Variants of a minibinder against a bacterial DUF302 domain-containing protein

Target, the DUF302 domain-containing protein: MKALNSIFGLAILFVISNANAADGVISVKSPLSAKATMDKFEQLAKSKDLTIFARIDHAAGAKKVNKELNPTEVLIFGNPKGGTPLMQCAQTIGIDLPLKALVWKDAQSQVWLSYNDPVYIATRHNAANCPAAKKISKVLHTLVTTTVTQ

Starting minibinder, 91 residues: STLDYIAKSVDKHDSPIKEQVDIYIELFKKMKKILEEDDDDIDEKLLNKVAKKLILNGLDYIDELDEDDPDYEELDDAYDDVLDLFRKRNQ

The site was a mostly helical stretch of the target from K135 to T149, together with K48 and K81. Binder helices 3 and 4 laid largely nonpolar side chains against target V139, H141, T142, T145, T146 and T149, while binder aspartates paired with target K48, K81 and K138. All structures and binding outcomes described here were computed, and none came from an assay. Each mutant was built on the best design so far, and every edit names a binder residue.

(1) D60W replaced a helix 3 aspartate that formed a salt bridge with target K48. Predicted binding went down, and the starting design was kept. W60 found no stable partner on the target. The likely cost was the lost charge pair, which the large, neutral ring did not make up for through packing.

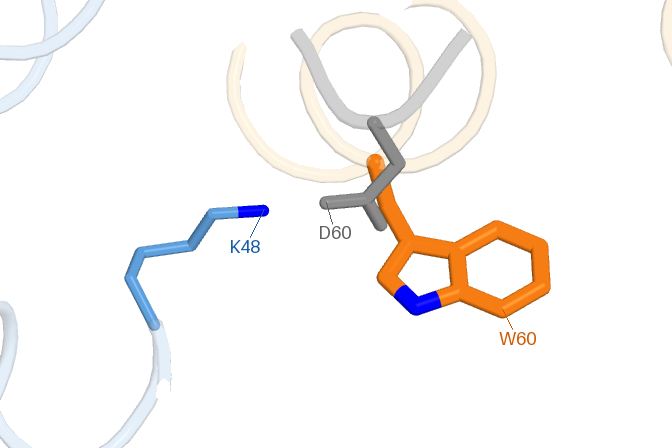
D60W beside target K48, with the old side chain in gray, the new one in orange and the target in blue. The close-ups each come from a single predicted structure, whose polar contacts are dashed; the description keeps to bonds found in a majority of the models.

(2) L65A+D76Y changed a loop leucine that grazed target K135 and a helix 4 aspartate salt-bridged to target K138. After these edits, the binder was predicted to hold the target more loosely than the starting design did, and both were dropped. The mutant could not be placed reliably on the target, leaving its contacts unknown. Loss of the salt bridge was a plausible cause, but the effects of the two edits could not be separated.

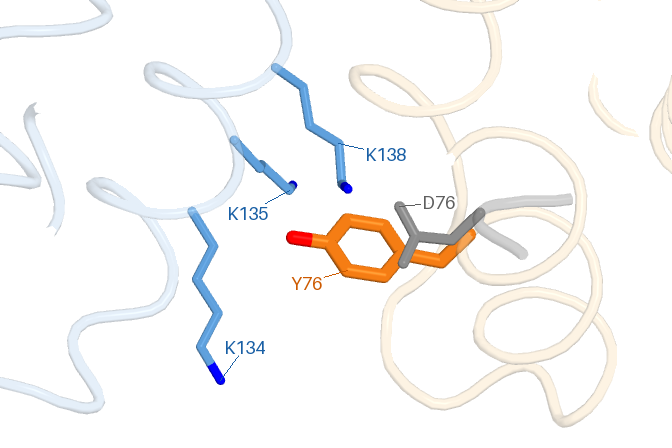
D76Y with target K134, K135 and K138.

(3) F86V shortened a helix 4 side chain that lay against target T145 and T149. The edit favored binding in the prediction and was carried forward. V86 touched only T145, while binder L83 gained contact with target T142, and binder R87 and Q91 reached target V28. Removing the bulky ring may have let helix 4 settle more closely along the target.

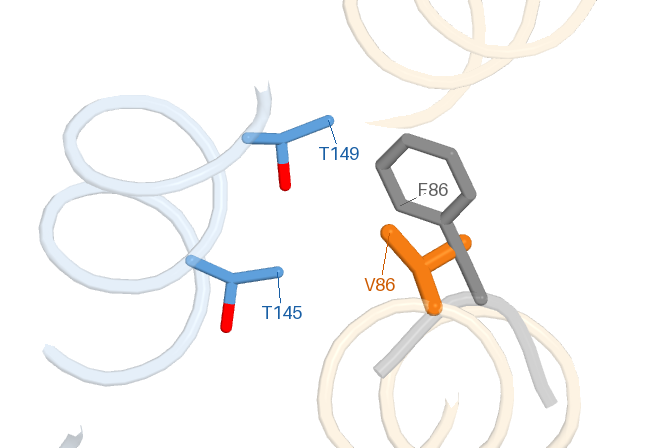
F86V with target T145 and T149.

(4) N48I replaced a helix 3 asparagine that rested on target loop residues T149 and Q150. Carrying N48I, the binder was impaired in computed binding relative to the best design so far, so N48 stayed. I48 only brushed those residues. Binder D63, Y72 and Y79 picked up contacts, but those that had arrived with F86V disappeared. A branched hydrocarbon probably suited this polar end of the target less well than an amide did.

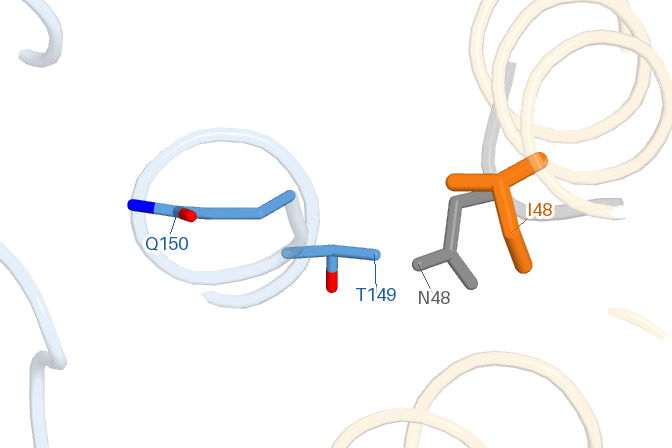
N48I with target T149 and Q150.

(5) D84E+N90Q lengthened two helix 4 side chains by one carbon each. Binder D84 had marginal contact with target H141, and binder N90 packed against and hydrogen-bonded to target T149. When the pair was modeled, the stability of the complex was essentially unaffected, and neither edit was adopted. E84 remained peripheral, and Q90 kept the packing without the hydrogen bond. That bond may have contributed little, although the edits could have offset each other.

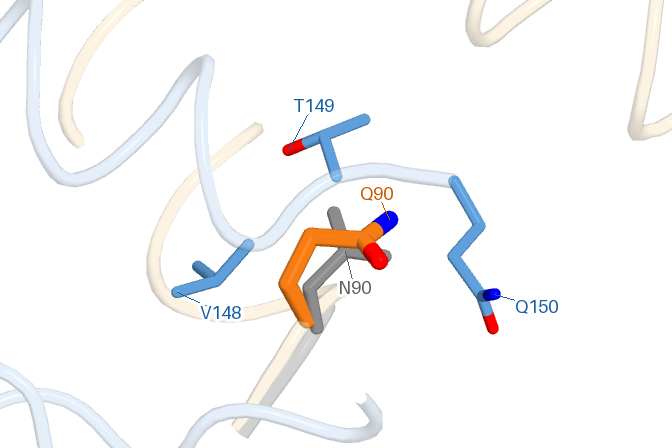
N90Q with target V148, T149 and Q150.

(6) L59S replaced a helix 3 leucine seated against target K138, V139 and T142. This mutant showed diminished predicted binding and was set aside. S59 made only glancing contact with target K48 and T142. Binder D80 and D84 gained contacts, whereas binder Y79 and N90 lost packing against target K138 and T149, respectively. Serine was probably too small and polar to cover the patch around target V139.

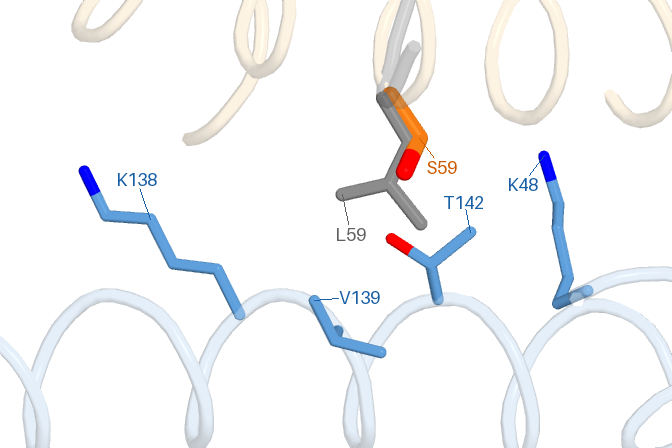
L59S with target K48, K138, V139 and T142.

(7) K52R exchanged a helix 3 lysine that lay on target T146 and T149, hydrogen-bonded to the T149 backbone and sat near the like charge of target K40. Predicted binding was flat, and K52 was retained. R52 reproduced all of these interactions. Both side chains are long, positive hydrogen-bond donors, so the exchange presumably preserved the useful contacts along with any repulsion from K40.

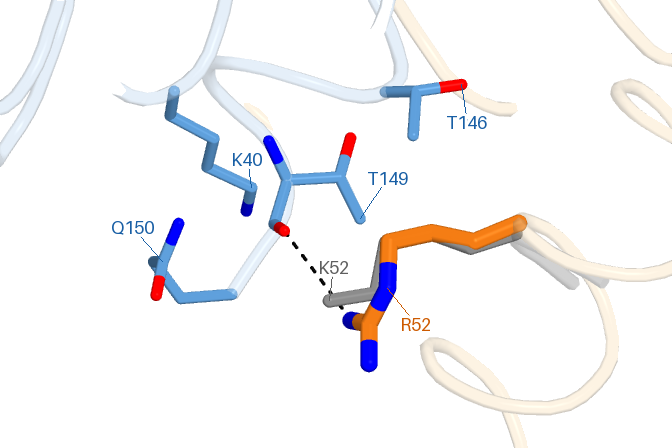
K52R with target K40, T146, T149 and Q150.

(8) L56K replaced a helix 3 leucine that packed against target T146 and hydrogen-bonded through its backbone to target K48. After L56K, the binder was expected to hold the target far more loosely than the best design so far did, and the edit was discarded. No dependable bound arrangement emerged, so new contacts could not be assigned. The earlier structure suggested that lysine would put a charge where nonpolar packing was needed, close to the positive target K48.

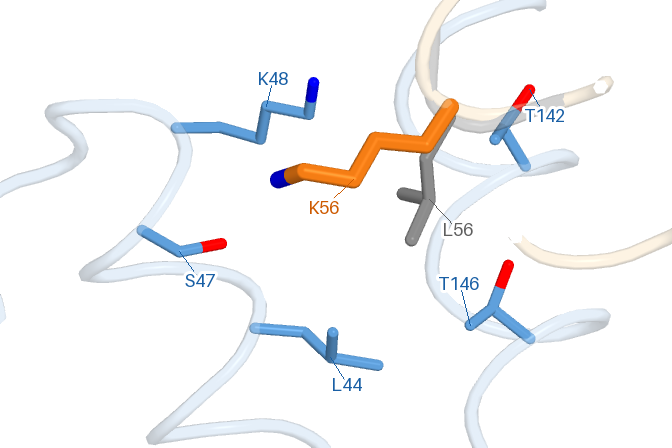
L56K overlaid on the earlier design's pose, with target L44, S47, K48, T142 and T146.

(9) V86T introduced a hydroxyl into the helix 4 side chain that touched target T145. The edit had a neutral influence on modeled binding, and valine was kept. T86 lay against T145 as well. Since threonine and valine have nearly the same shape, and valine had outranked phenylalanine, compact size appeared to matter more here than strictly nonpolar character.

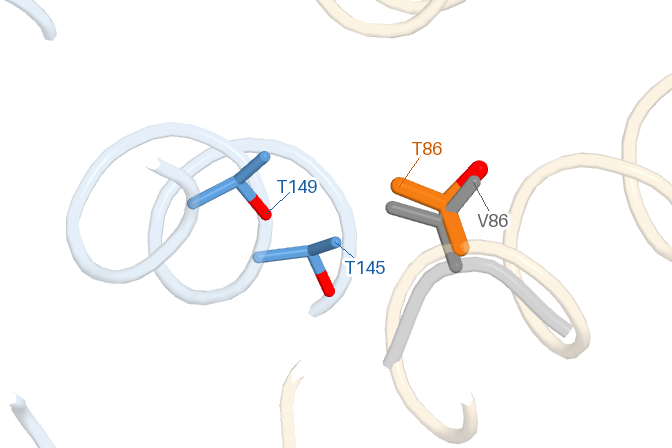
V86T with target T145 and T149.

(10) N48E placed an acid at the helix 3 position where asparagine contacted target T149 and Q150. With N48E, the binder was greatly impaired in predicted binding relative to the best design so far, and N48 again stayed. E48 scarcely reached either residue. Binder Y79 gained packing against target T142, but binder R87 lost its packing against target V28 and H141, and binder Q91 left V28. Isoleucine had loosened much the same contacts, suggesting a preference for a small, neutral, polar side chain. The contacts did not clearly explain the larger penalty for glutamate.

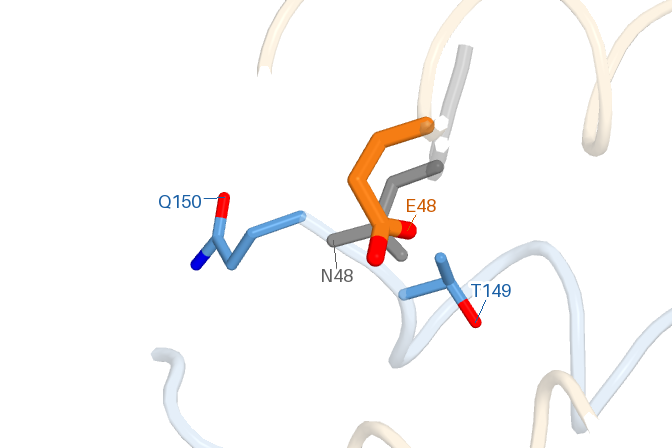
N48E with target T149 and Q150.

(11) R87S shortened a helix 4 arginine that lay against target V28 and H141 and hydrogen-bonded to target Y115 and H141. When R87S was modeled, the complex was stabilized, and the edit joined F86V in the best design so far. S87 kept only the hydrogen bond to H141, while binder N90 gained contact with target V148. The contacts alone did not account for the gain. Serine may have engaged H141 without the cost of immobilizing and partly desolvating a long, charged side chain.

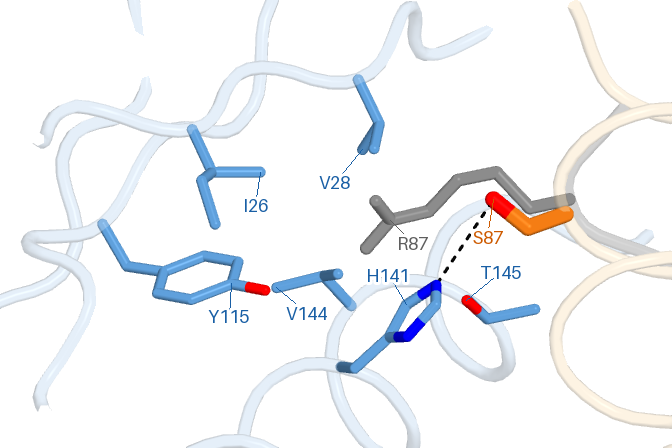
R87S with target I26, V28, Y115, H141, V144 and T145.

(12) D76E extended the helix 4 aspartate that was salt-bridged to target K138. In this mutant, computed binding was preserved at about the same level, and D76 remained in the design. E76 maintained the salt bridge and also packed against K138. The flexible lysine could apparently pair with an acid of either length, with little benefit from the added packing.

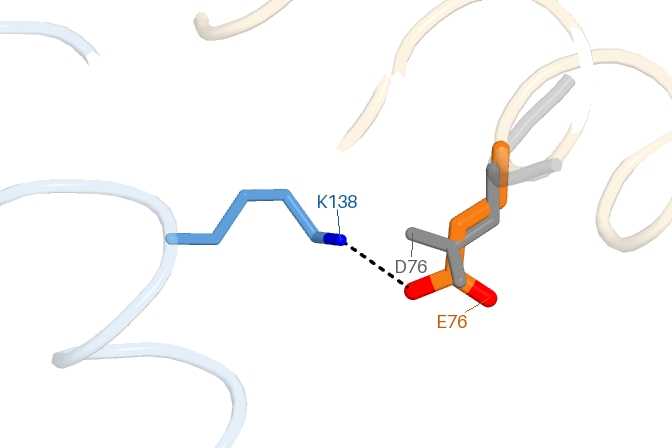
D76E with target K138.

(13) L83M replaced a helix 4 leucine that sat against target H141 and T145. Predicted binding was down, and leucine was retained. M83 touched the same residues and target T142 as well, so the contacts offered no explanation for the decline. Methionine is more flexible than leucine and may have paid more to adopt a fixed conformation, or fitted this surface less snugly.

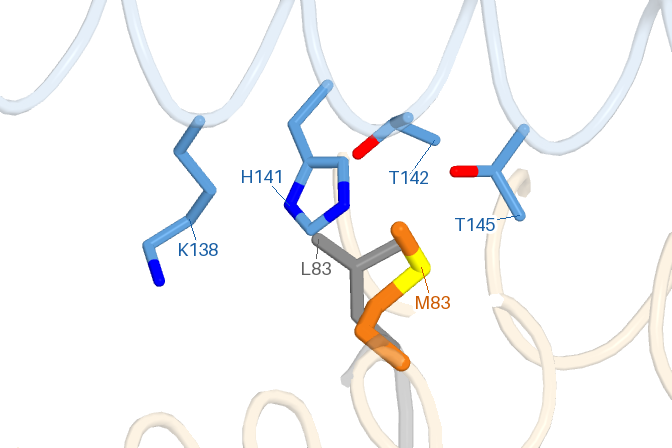
L83M with target K138, H141, T142 and T145.

(14) L83S+N90V changed the same leucine, which contacted target H141 and T145, and the asparagine that touched target V148 and hydrogen-bonded to target T149. After these edits, the binder was predicted to hold the target more loosely than the best design so far did, and neither was kept. S83 made only a backbone hydrogen bond with H141, and V90 rested on T149 without hydrogen bonding. Binder D84 gained a hydrogen bond to H141 as binder S87 lost its own. Loss of the leucine's fit was a likely contributor, consistent with L83M, but N90V could have shared the cost.

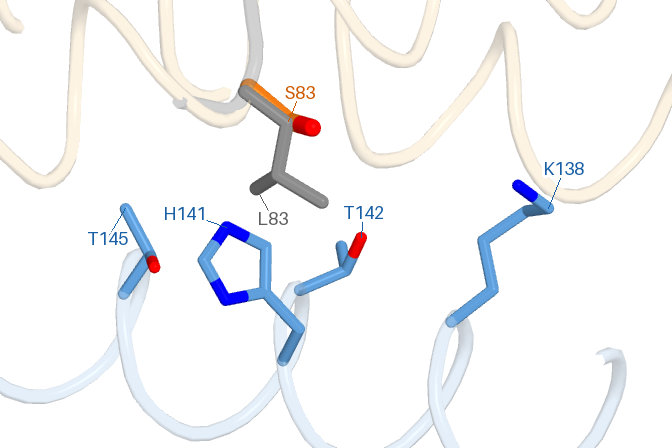
L83S with target K138, H141, T142 and T145.

(15) I55L+Y79H altered both interface helices. Binder I55 packed against target T142, while binder Y79 lay along target K138 and hydrogen-bonded to T142. Together the edits favored predicted binding, and both were adopted. L55 packed against target T146 instead. H79 touched K138 and T142 and hydrogen-bonded to K138, and binder D76 added a backbone hydrogen bond to that lysine. The pair may have improved the fit around K138 and T142, but neither edit was tested alone.

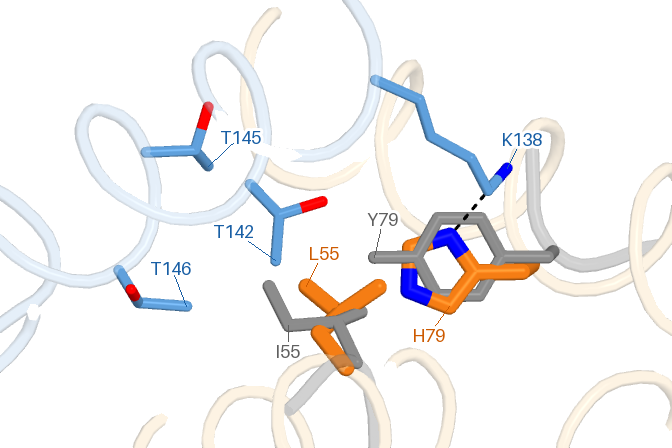
I55L+Y79H with target K138, T142, T145 and T146.

The best design overall carried I55L+Y79H+F86V+R87S. It ranked far above the starting design in predicted binding, and its interface was modeled with confidence.

Final sequence: STLDYIAKSVDKHDSPIKEQVDIYIELFKKMKKILEEDDDDIDEKLLNKVAKKLLLNGLDYIDELDEDDPDYEELDDAHDDVLDLVSKRNQ

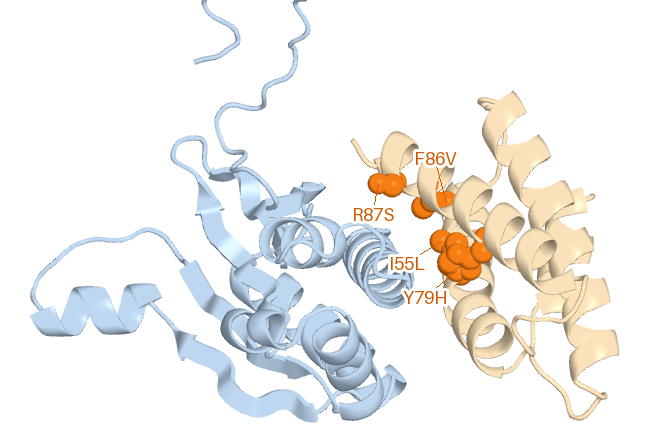
The whole final complex, with the target in pale blue, the binder in pale orange and the side chains that differ from the start as orange spheres.

Against this target, the predictions favored a nonpolar center, with leucines at binder positions 55, 56, 59 and 83 covering target L44, V139, T142, T145 and T146. They also favored keeping acids opposite the surrounding lysines. Binder D60 paired with target K48, and either aspartate or glutamate at binder position 76 paired with target K138. Binder D63, E67 and D80 formed further salt bridges with target K81, K135 and K138, respectively, but were never varied.

Along helix 4, the predictions favored compact side chains: valine or threonine at 86 against target T145, and serine at 87 hydrogen-bonded to target H141. Histidine at 79 was favored in combination with leucine at 55. Near target T149, the preferred binder residues were asparagine at 48 and either lysine or arginine at 52. The edits most clearly to avoid were L56K and N48E, followed by N48I, L59S, D60W and L83M. Side chains that matched the local shape and charge appeared to serve better than those that simply touched more of the target.